# Designing a minibinder against a pyridoxamine 5'-phosphate oxidase family protein from Flexivirga

Target sequence: MSDLSEATAKALAKSKVAWLVLPDEQTVPVWYAAATDAALIVGGPGEQSVPELPPAIRVILRDKDTRAAVGPVDAWPVRLQPGTEPWEDAATALLAARQNNPPGGLREHWAAECTLWSIDLTGPHETDDEAQTVSS

Starting binder: NKEIKKIVKKAKRLLRRMFKEIKEIGIKDPNYILNALFQIMASILLPVDDKKEYDELLKKLKKLVKDFLKEYGIDDKYILDELDKILN

Modelled complex:
């Protein structure tokens, strides 16, 4: 069972655009390929501009049907390593989600020059309360 | 509506500046252009949470982008198809 709300899970699966909300309140729009409880993105030269992501951010998703914003919700970026199965699976998903007739060499460019991220929407559950919080 | 027309006018200025820079730098990679356009369009669409307004603004932004791509001699089919897939 997914820890995501129905609204979040629907938006993740049906939409392809999200906004990363960084700790300094900067918003970074990204296109993504949906994975189970994660948004997969690529950033780098010739691709979308994605800064180095901290271990915890928030994400705003979009309901495809109503266009309502869904979130901000907590998210945990993971940098994927070229040559590993998670990276290869993410690259395949990203290519399938974008390209109707992709030029050759895009996967190789991503491995050599870009960063693939998994923006996980289900976090490390046992340590959620260890993050700095404001007493109230 | 009046707010959408104002947003479209500002978007036109932003796109003109972007396309001038792309030409000056000599960028020809359609994926680079696609992702630059995506960043601009998605940033404009973020605060729009009404379906009617979102769909109208997206339509108008896509028309602006098509006009600029044609003006700069860039094939528009791939780029517009991908932007629609992402933002629609």
């Amino acid at each position: 069972m997914s820890d995501l709300s129905e609204a979040t899970a629907k938006a993740l699966a049906k939409s392809k655009v999200a906004w990363l909300v960084l700790p300094d309140e900067q918003t970074v729009p990204v296109w993504y390929a949906a994975a189970t409880d994660a948004a997969l993105i690529v950033g780098g030269p010739g691709e979308q501009s994605v800064p180095e992501l901290p271990p915890a951010i928030r994400v705003i998703l979009r309901d495809k049907d109503t266009r309502a914003a869904v979130g901000p919700v907590d998210a945990w970026p993971v940098r994927l390593q070229p040559g590993t199965e998670p990276w290869e699976d993410a690259a395949t998903a990203l290519l399938a989600a974008r390209q109707n007739n992709p030029p050759g060499g895009l996967r190789e460019h991503w491995a050599a020059e870009c960063t693939l991220w998994s923006i996980d929407l289900t976090g490390p559950h046992e340590t959620d309360d260890e993050a700095q919080t404001v007493s109230s | 509506n009046k707010e959408i027309k104002k947003i479209v006018k500002k978007a036109k200025r932003l796109l003109r500046r972007m396309f001038k820079e792309i030409k000056e730098i000599g960028i020809k990679d359609p994926n680079y252009i696609l992702n630059a356009l995506f960043q601009i369009m998605a940033s404009i669409l973020l605060p729009v949470d009404d379906k009617k307004e979102y769909d109208e603004l997206l339509k108008k932004l896509k028309k602006l982008v098509k006009d600029f791509l044609k003006e700069y001699g860039i094939d528009d089919k791939y780029i517009l198809d991908e932007l629609d897939k992402i933002l629609n």

Nothing here was measured at the bench: all structures and effects on binding are computed predictions.

## Trial 1: K85H and I86Y

Carrying K85H and I86Y, the complex appeared more stable in the model than the starting one. In the binder's fourth helix, K85 had rested against target K16 and hydrogen-bonded to the backbone of R98. H85 lay against target K16, R98 and Q99, with hydrogen bonds to Q99 and the A97 backbone. Y86 kept isoleucine's contact with target W31 and also reached K16.

Removing a positive charge beside the target's lysine and arginine may have helped, as may the broader rings, though neither mutation was tested alone. This variant became the incumbent.

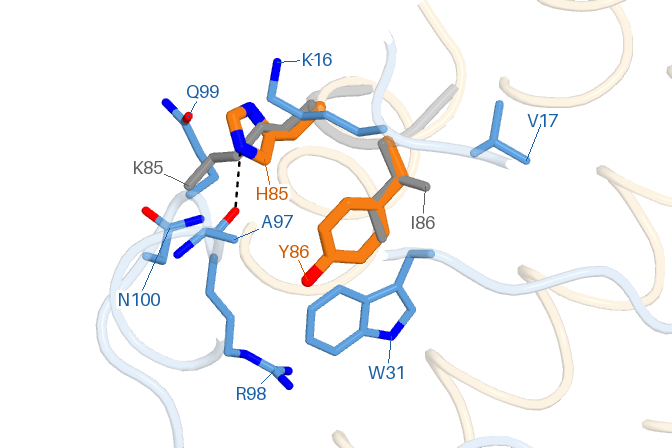
K85H and I86Y near target K16, W31 and A97 to Q99, with old side chains in gray, new ones in orange and target residues in blue. Throughout, dashed lines are the polar contacts of just the one model drawn; the text goes by what most predictions agree on, which may be fewer bonds.

## Trial 2: F38L and L45A

The F38L and L45A variant was predicted to bind about as well as the incumbent, which stayed. In the second helix, F38 had covered target V17, P29, V30 and W31, whereas leucine reached only W31. Binder position 45 bonded to target R62 through its backbone, which alanine could do equally well. The full phenylalanine footprint was apparently dispensable.

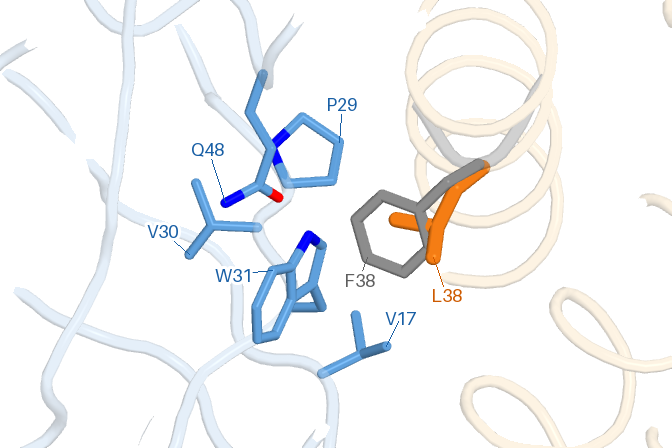
F38L beside target V17, P29, V30 and W31.

## Trial 3: Q39D and L46I

With Q39D and L46I, predicted binding weakened, and both were dropped. Binder Q39 had hydrogen-bonded to the backbone of target P29 and S49, while the shorter aspartate only grazed P29. I46 still met target W19 and T27 but lost leucine's contact with I60. Either loss of reach along the second helix could account for the result.

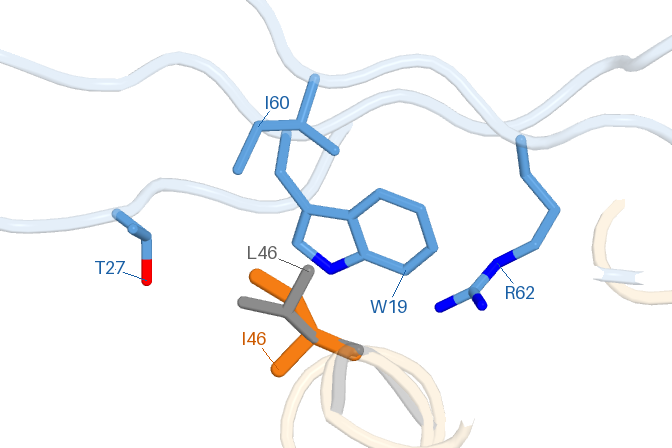
L46I among target W19, T27, I60 and R62.

## Trial 4: F38T and N88G

Carrying F38T and N88G, the modelled complex appeared about as stable as the incumbent, which was retained. Like leucine before it, binder T38 touched only target W31. At the binder's C-terminus, glycine bonded to target K64 and R67 through its backbone, perhaps making the asparagine side chain's bond to R67 unnecessary.

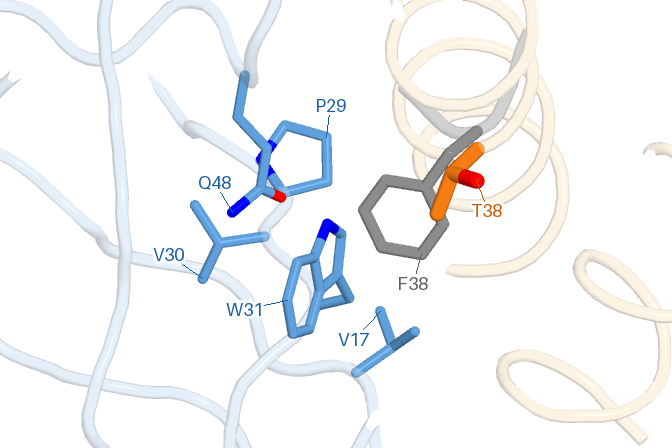
F38T beside target V17, P29, V30 and W31.

## Trial 5: A42T and Y54D

The A42T and Y54D variant was predicted to be a far worse binder and was discarded. Binder A42 had sat against target W19 and P29; threonine kept the backbone bond to W19 but nestled only against P29. In the third helix, Y54 had lain against target R62 and R67, and aspartate traded this for a salt bridge with R67.

Binder L46 also lost target T27 and I60. Crowding at position 42, loss of the ring at 54, or both may have unsettled this region.

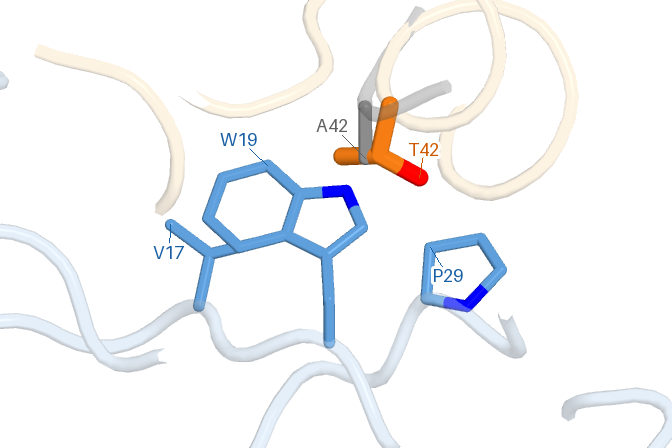
A42T next to target V17, W19 and P29.

## Trial 6: F38D and H85S

With F38D and H85S, predicted binding weakened sharply, and neither was kept. The model could not place the binder reliably, so there were no new contacts to read. Aspartate would bring a charge to the nonpolar patch around target V17 and W31, and serine would cover little of target K16, R98 and Q99. Either could have been costly.

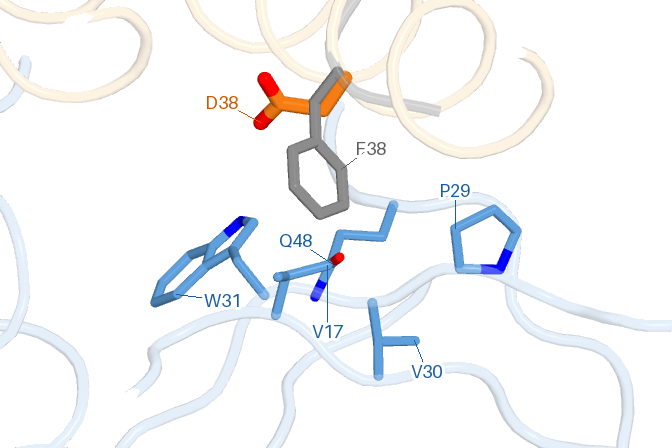
F38D, with the variant laid onto the earlier design's pose, near target V17, P29, V30 and W31.

## Trial 7: D49N and Y54W

Carrying D49N and Y54W, the complex was predicted to be more stable, and this variant became the incumbent. In the loop before the binder's third helix, N49 replaced a salt bridge to target R62 with a hydrogen bond and kept the bond to the A69 backbone. W54 retained tyrosine's contacts with target R62 and R67 and extended to W19.

An indole offers a broad face to both arginine and aromatic side chains. That is a plausible source of the gain, although the pairing left the credit unresolved.

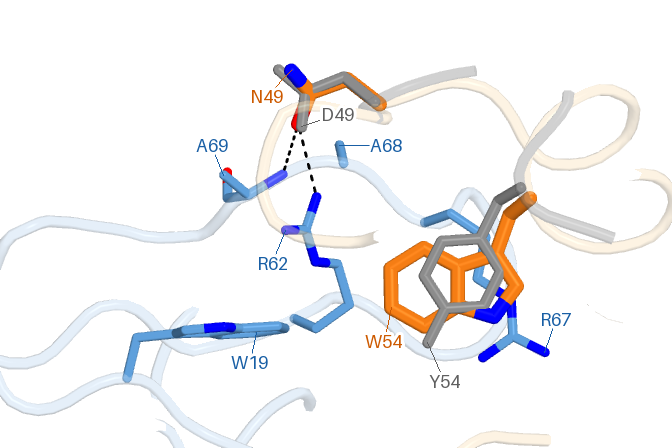
D49N and Y54W near target W19, R62, R67 and A69.

## Trial 8: L64I

The L64I variant was about as good a binder as the incumbent in the prediction, and was not adopted. Neither side chain at this third-helix position made steady contact with the target. Binder D55 lost its salt bridge to target R67 and Q39 gained a bond to the target's S49 backbone, with no evident net effect.

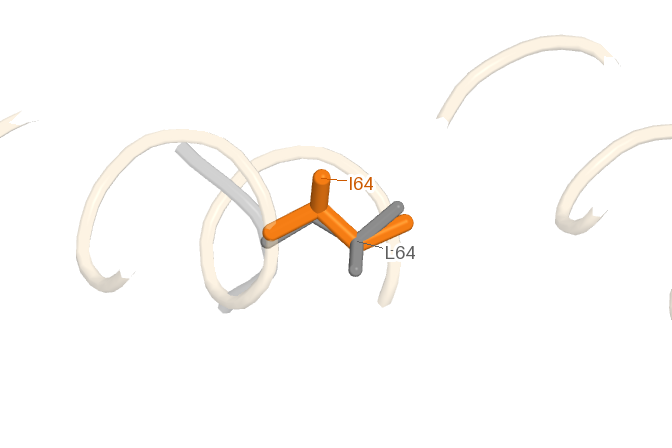
L64I, with no target residue close enough to be drawn.

## Trial 9: E82D and L87V

With E82D and L87V, computed binding weakened, so the incumbent stood. Both shortened side chains in the fourth helix. D82 still hydrogen-bonded to target N100 but lost glutamate's bonds to the backbone of Q99 and N100. V87 merely brushed target V17, where leucine had been in firm contact. Length may matter at either position.

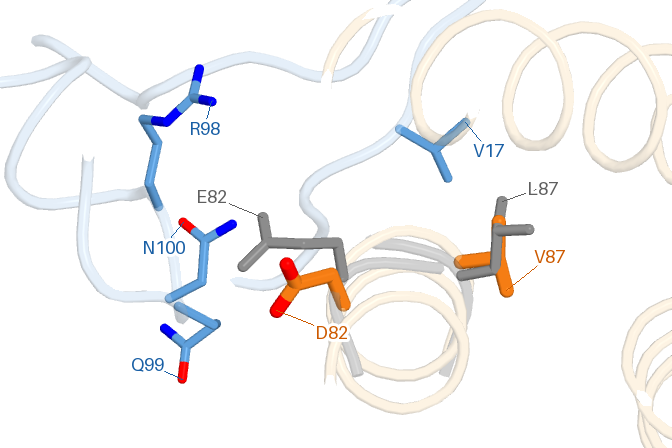
E82D and L87V near target V17, R98, Q99 and N100.

## Trial 10: N35A

Carrying N35A, the complex appeared about as stable in the model as the incumbent, which remained. Binder N35 had hydrogen-bonded to the backbone of target G46 and E47, while alanine simply leaned on target W31. Those bonds may have done little more than repay the cost of displacing water.

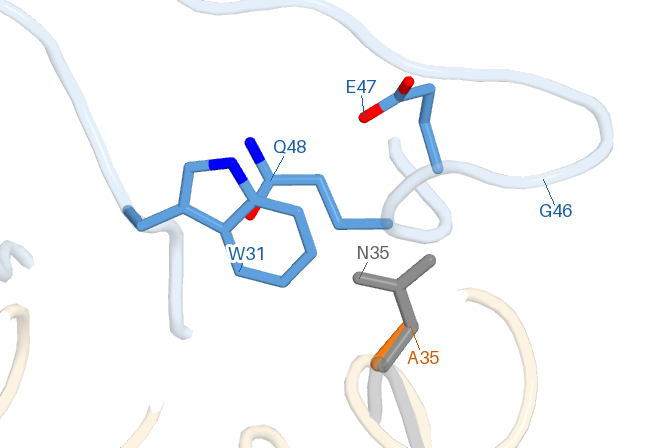
N35A near target W31, G46, E47 and Q48.

## Trial 11: I44Q

The I44Q variant was predicted to be a better binder and became the incumbent. Neither residue at this second-helix position touched the target steadily. Elsewhere, binder N31 regained hydrogen bonds to target G46 and E47, and N35 regained its bond to W31 while losing one to the E47 backbone. Binder F38 lost target P29, and A42 lost its nonpolar contact with W19. The helix may have settled differently, but these mixed changes did not clearly explain the gain.

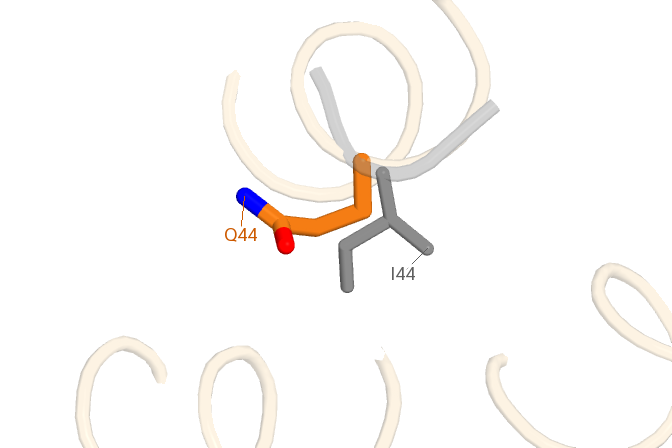
I44Q, with no target residue near enough to be shown.

## Trial 12: A42F and H85L

With A42F and H85L, modelled binding fell steeply, and both were rejected. Binder F42 touched more of the target, spanning V17, A18, W19 and P29, but lost the backbone bond to W19. L85 stayed against target K16 and Q99 while giving up R98 and the bond to the A97 backbone.

As with threonine, a larger residue at binder position 42 accompanied the loss of L46's contact with target I60. That suggested a tight space, though H85L may have shared the blame.

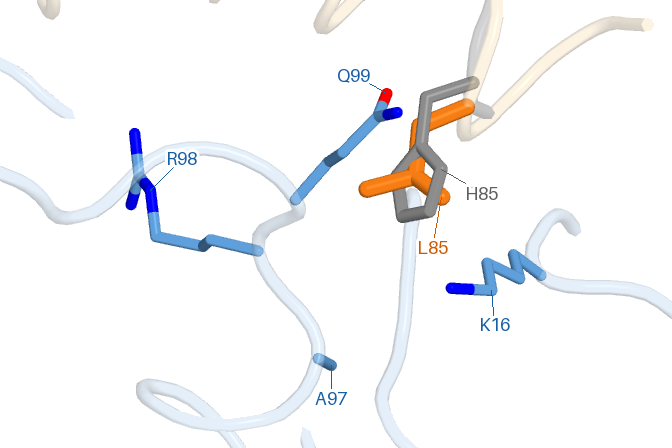
H85L beside target K16, A97, R98 and Q99.

## Trial 13: F38W and V48D

Carrying F38W and V48D, the predicted complex appeared far less stable, with no trustworthy binding arrangement, and the incumbent stayed. Binder F38 had rested on target V17, V30 and W31, a site that accepted smaller uncharged residues but might not fit tryptophan. Aspartate could also have disturbed the binder loop where V48's backbone bonded to target R62.

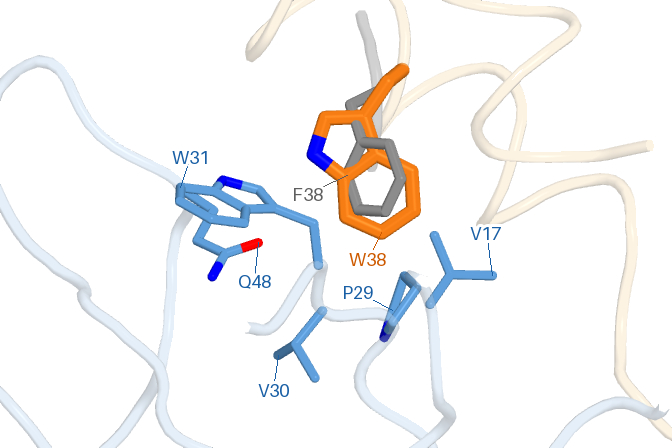
F38W near target V17, P29, V30 and W31.

## Trial 14: N31Q and V48N

The N31Q and V48N variant was computed to be a worse binder and was set aside. In the second helix, Q31 kept the hydrogen bond to target R98 and reached P102, but lost asparagine's bonds to G46 and E47. The backbone at binder position 48 switched from target R62 to R67 and A68, while L46 lost T27, I60 and R62. This apparent loop rearrangement may have cost more than it returned.

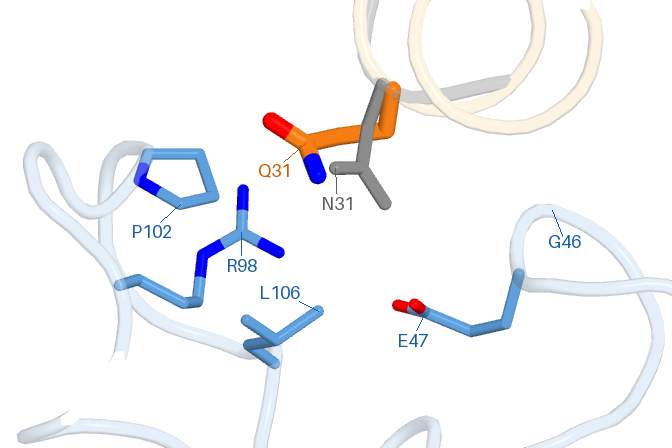
N31Q near target G46, E47, R98 and P102.

## Trial 15: Y32E and S43W

With Y32E and S43W, both in the second helix, predicted binding declined, and neither was carried forward. Binder Y32 had lain over target G46, whereas glutamate found no steady partner. W43 met target P29 and bonded to the T27 backbone, where serine had hardly engaged the target. Binder N31 also lost its bonds to target G46 and E47. Losses around that target loop, perhaps with repulsion from E47, may have outweighed the new contacts.

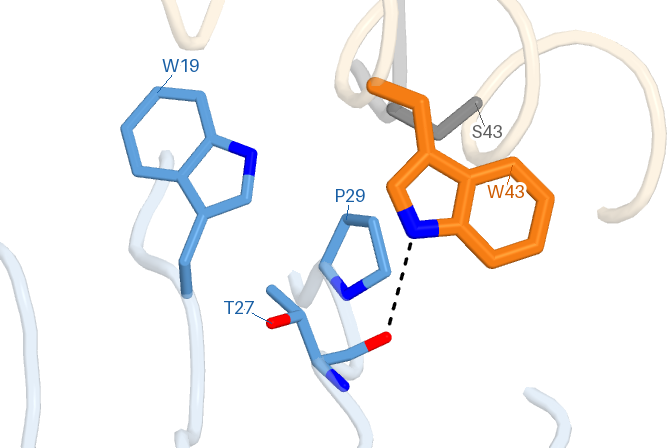
S43W beside target W19, T27 and P29.

## Trial 16: N49R and Y78L

Carrying N49R and Y78L, the modelled complex appeared about as stable as the incumbent, which was kept. Binder R49 gave up the hydrogen bonds to target R62 and A69 and only skimmed T66 and A68. In the fourth helix, L78 lost tyrosine's bond to target R98 and most of its contact with N100. These interactions seemed expendable.

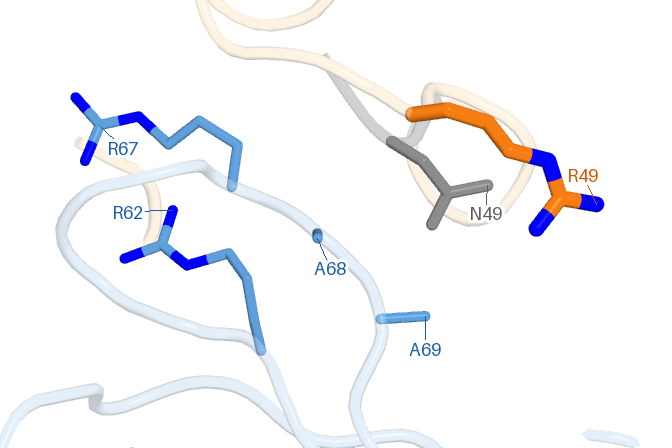
N49R near target R62, R67, A68 and A69.

## Trial 17: D81E and H85F

The D81E and H85F variant was predicted to bind worse than the incumbent and was dropped. Binder D81 had bonded through its backbone to target Q99, which E81 scarcely reached. F85, like leucine earlier, kept target K16 and Q99 but lost R98 and the bond to A97. Phenylalanine supplies a ring but lacks histidine's hydrogen-bonding nitrogens.

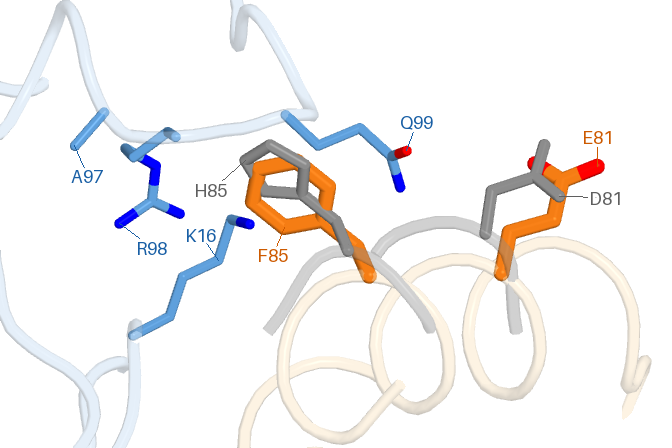
H85F and D81E near target K16, A97, R98 and Q99.

## Trial 18: D81E

With D81E alone, computed binding held roughly steady, and the incumbent was unchanged. Binder E81 again lost the bond to target Q99 and made only glancing contact with N100. Since that was tolerated, H85F was the likelier cause of the preceding decline.

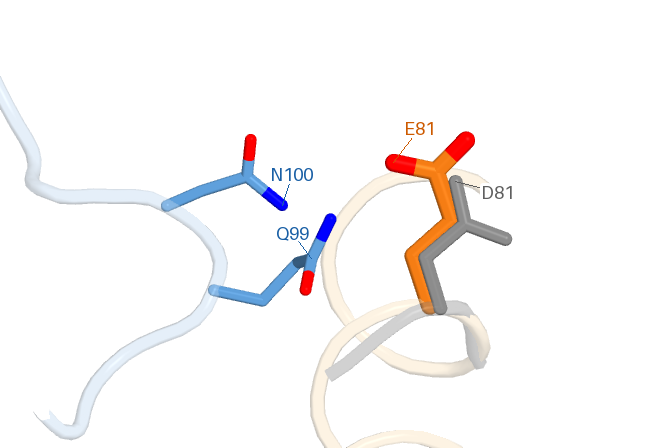
D81E near target Q99 and N100.

## Trial 19: D81N and L87F

Carrying D81N and L87F, the complex appeared less stable in the prediction, and both were discarded. Binder N81 lost the bond to target Q99, as the tolerated glutamate had. F87 kept target V17 and added a backbone bond to R67, but binder H85 lost target R98 and Y86 lost K16. The bulkier ring may have displaced its neighbors, though it was not tested alone.

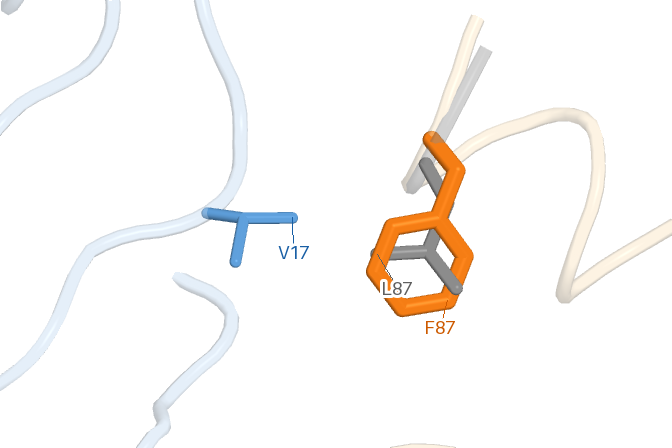
L87F next to target V17.

## The final design and what the target wants

The best design was the incumbent from trial 11, carrying I44Q, D49N, Y54W, K85H and I86Y. It was predicted to bind far better than the starting design, with a confidently modelled interface.

Final binder: NKEIKKIVKKAKRLLRRMFKEIKEIGIKDPNYILNALFQIMASQLLPVNDKKEWDELLKKLKKLVKDFLKEYGIDDKYILDELDHYLN

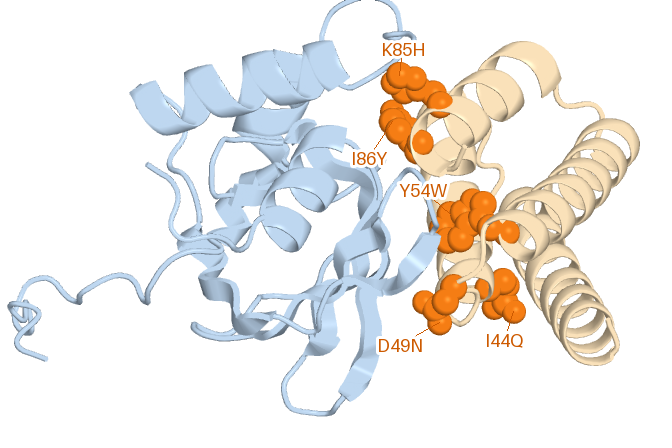
The final complex, with the target in pale blue, the binder in pale orange and side chains that differ from the start as orange spheres.

The predictions favored a binder that covered the target's strand surface around V17, W19, P29 and W31 and hydrogen-bonded to the flanking loops. Along the binder's second helix, that meant an uncharged residue no larger than phenylalanine at 38, a small alanine at 42, and leucine at 46 reaching target W19, T27 and I60. Binder N31, Y32 and Q39 engaged the target loop from G46 to S49. Glutamine was preferred to isoleucine at binder position 44, despite making no steady contact.

Near target R62 and R67, the predictions favored a broad aromatic at binder position 54 and the original valine at 48. In the fourth helix, they favored histidine at 85 for its ring and hydrogen bonding, tyrosine at 86 against target K16 and W31, glutamate at 82 reaching Q99 and N100, and medium-sized leucine at 87 against V17. Binder positions 35, 45, 49, 64, 78, 81 and 88 each tolerated a substitution.

The changes to avoid, by these predictions, were charge or extra bulk at binder position 38, enlargement at 42, polar residues at 48, aspartate at 54, and serine or purely nonpolar residues at 85. Most of this evidence came from paired mutations, so the preferences at individual positions remained inferences.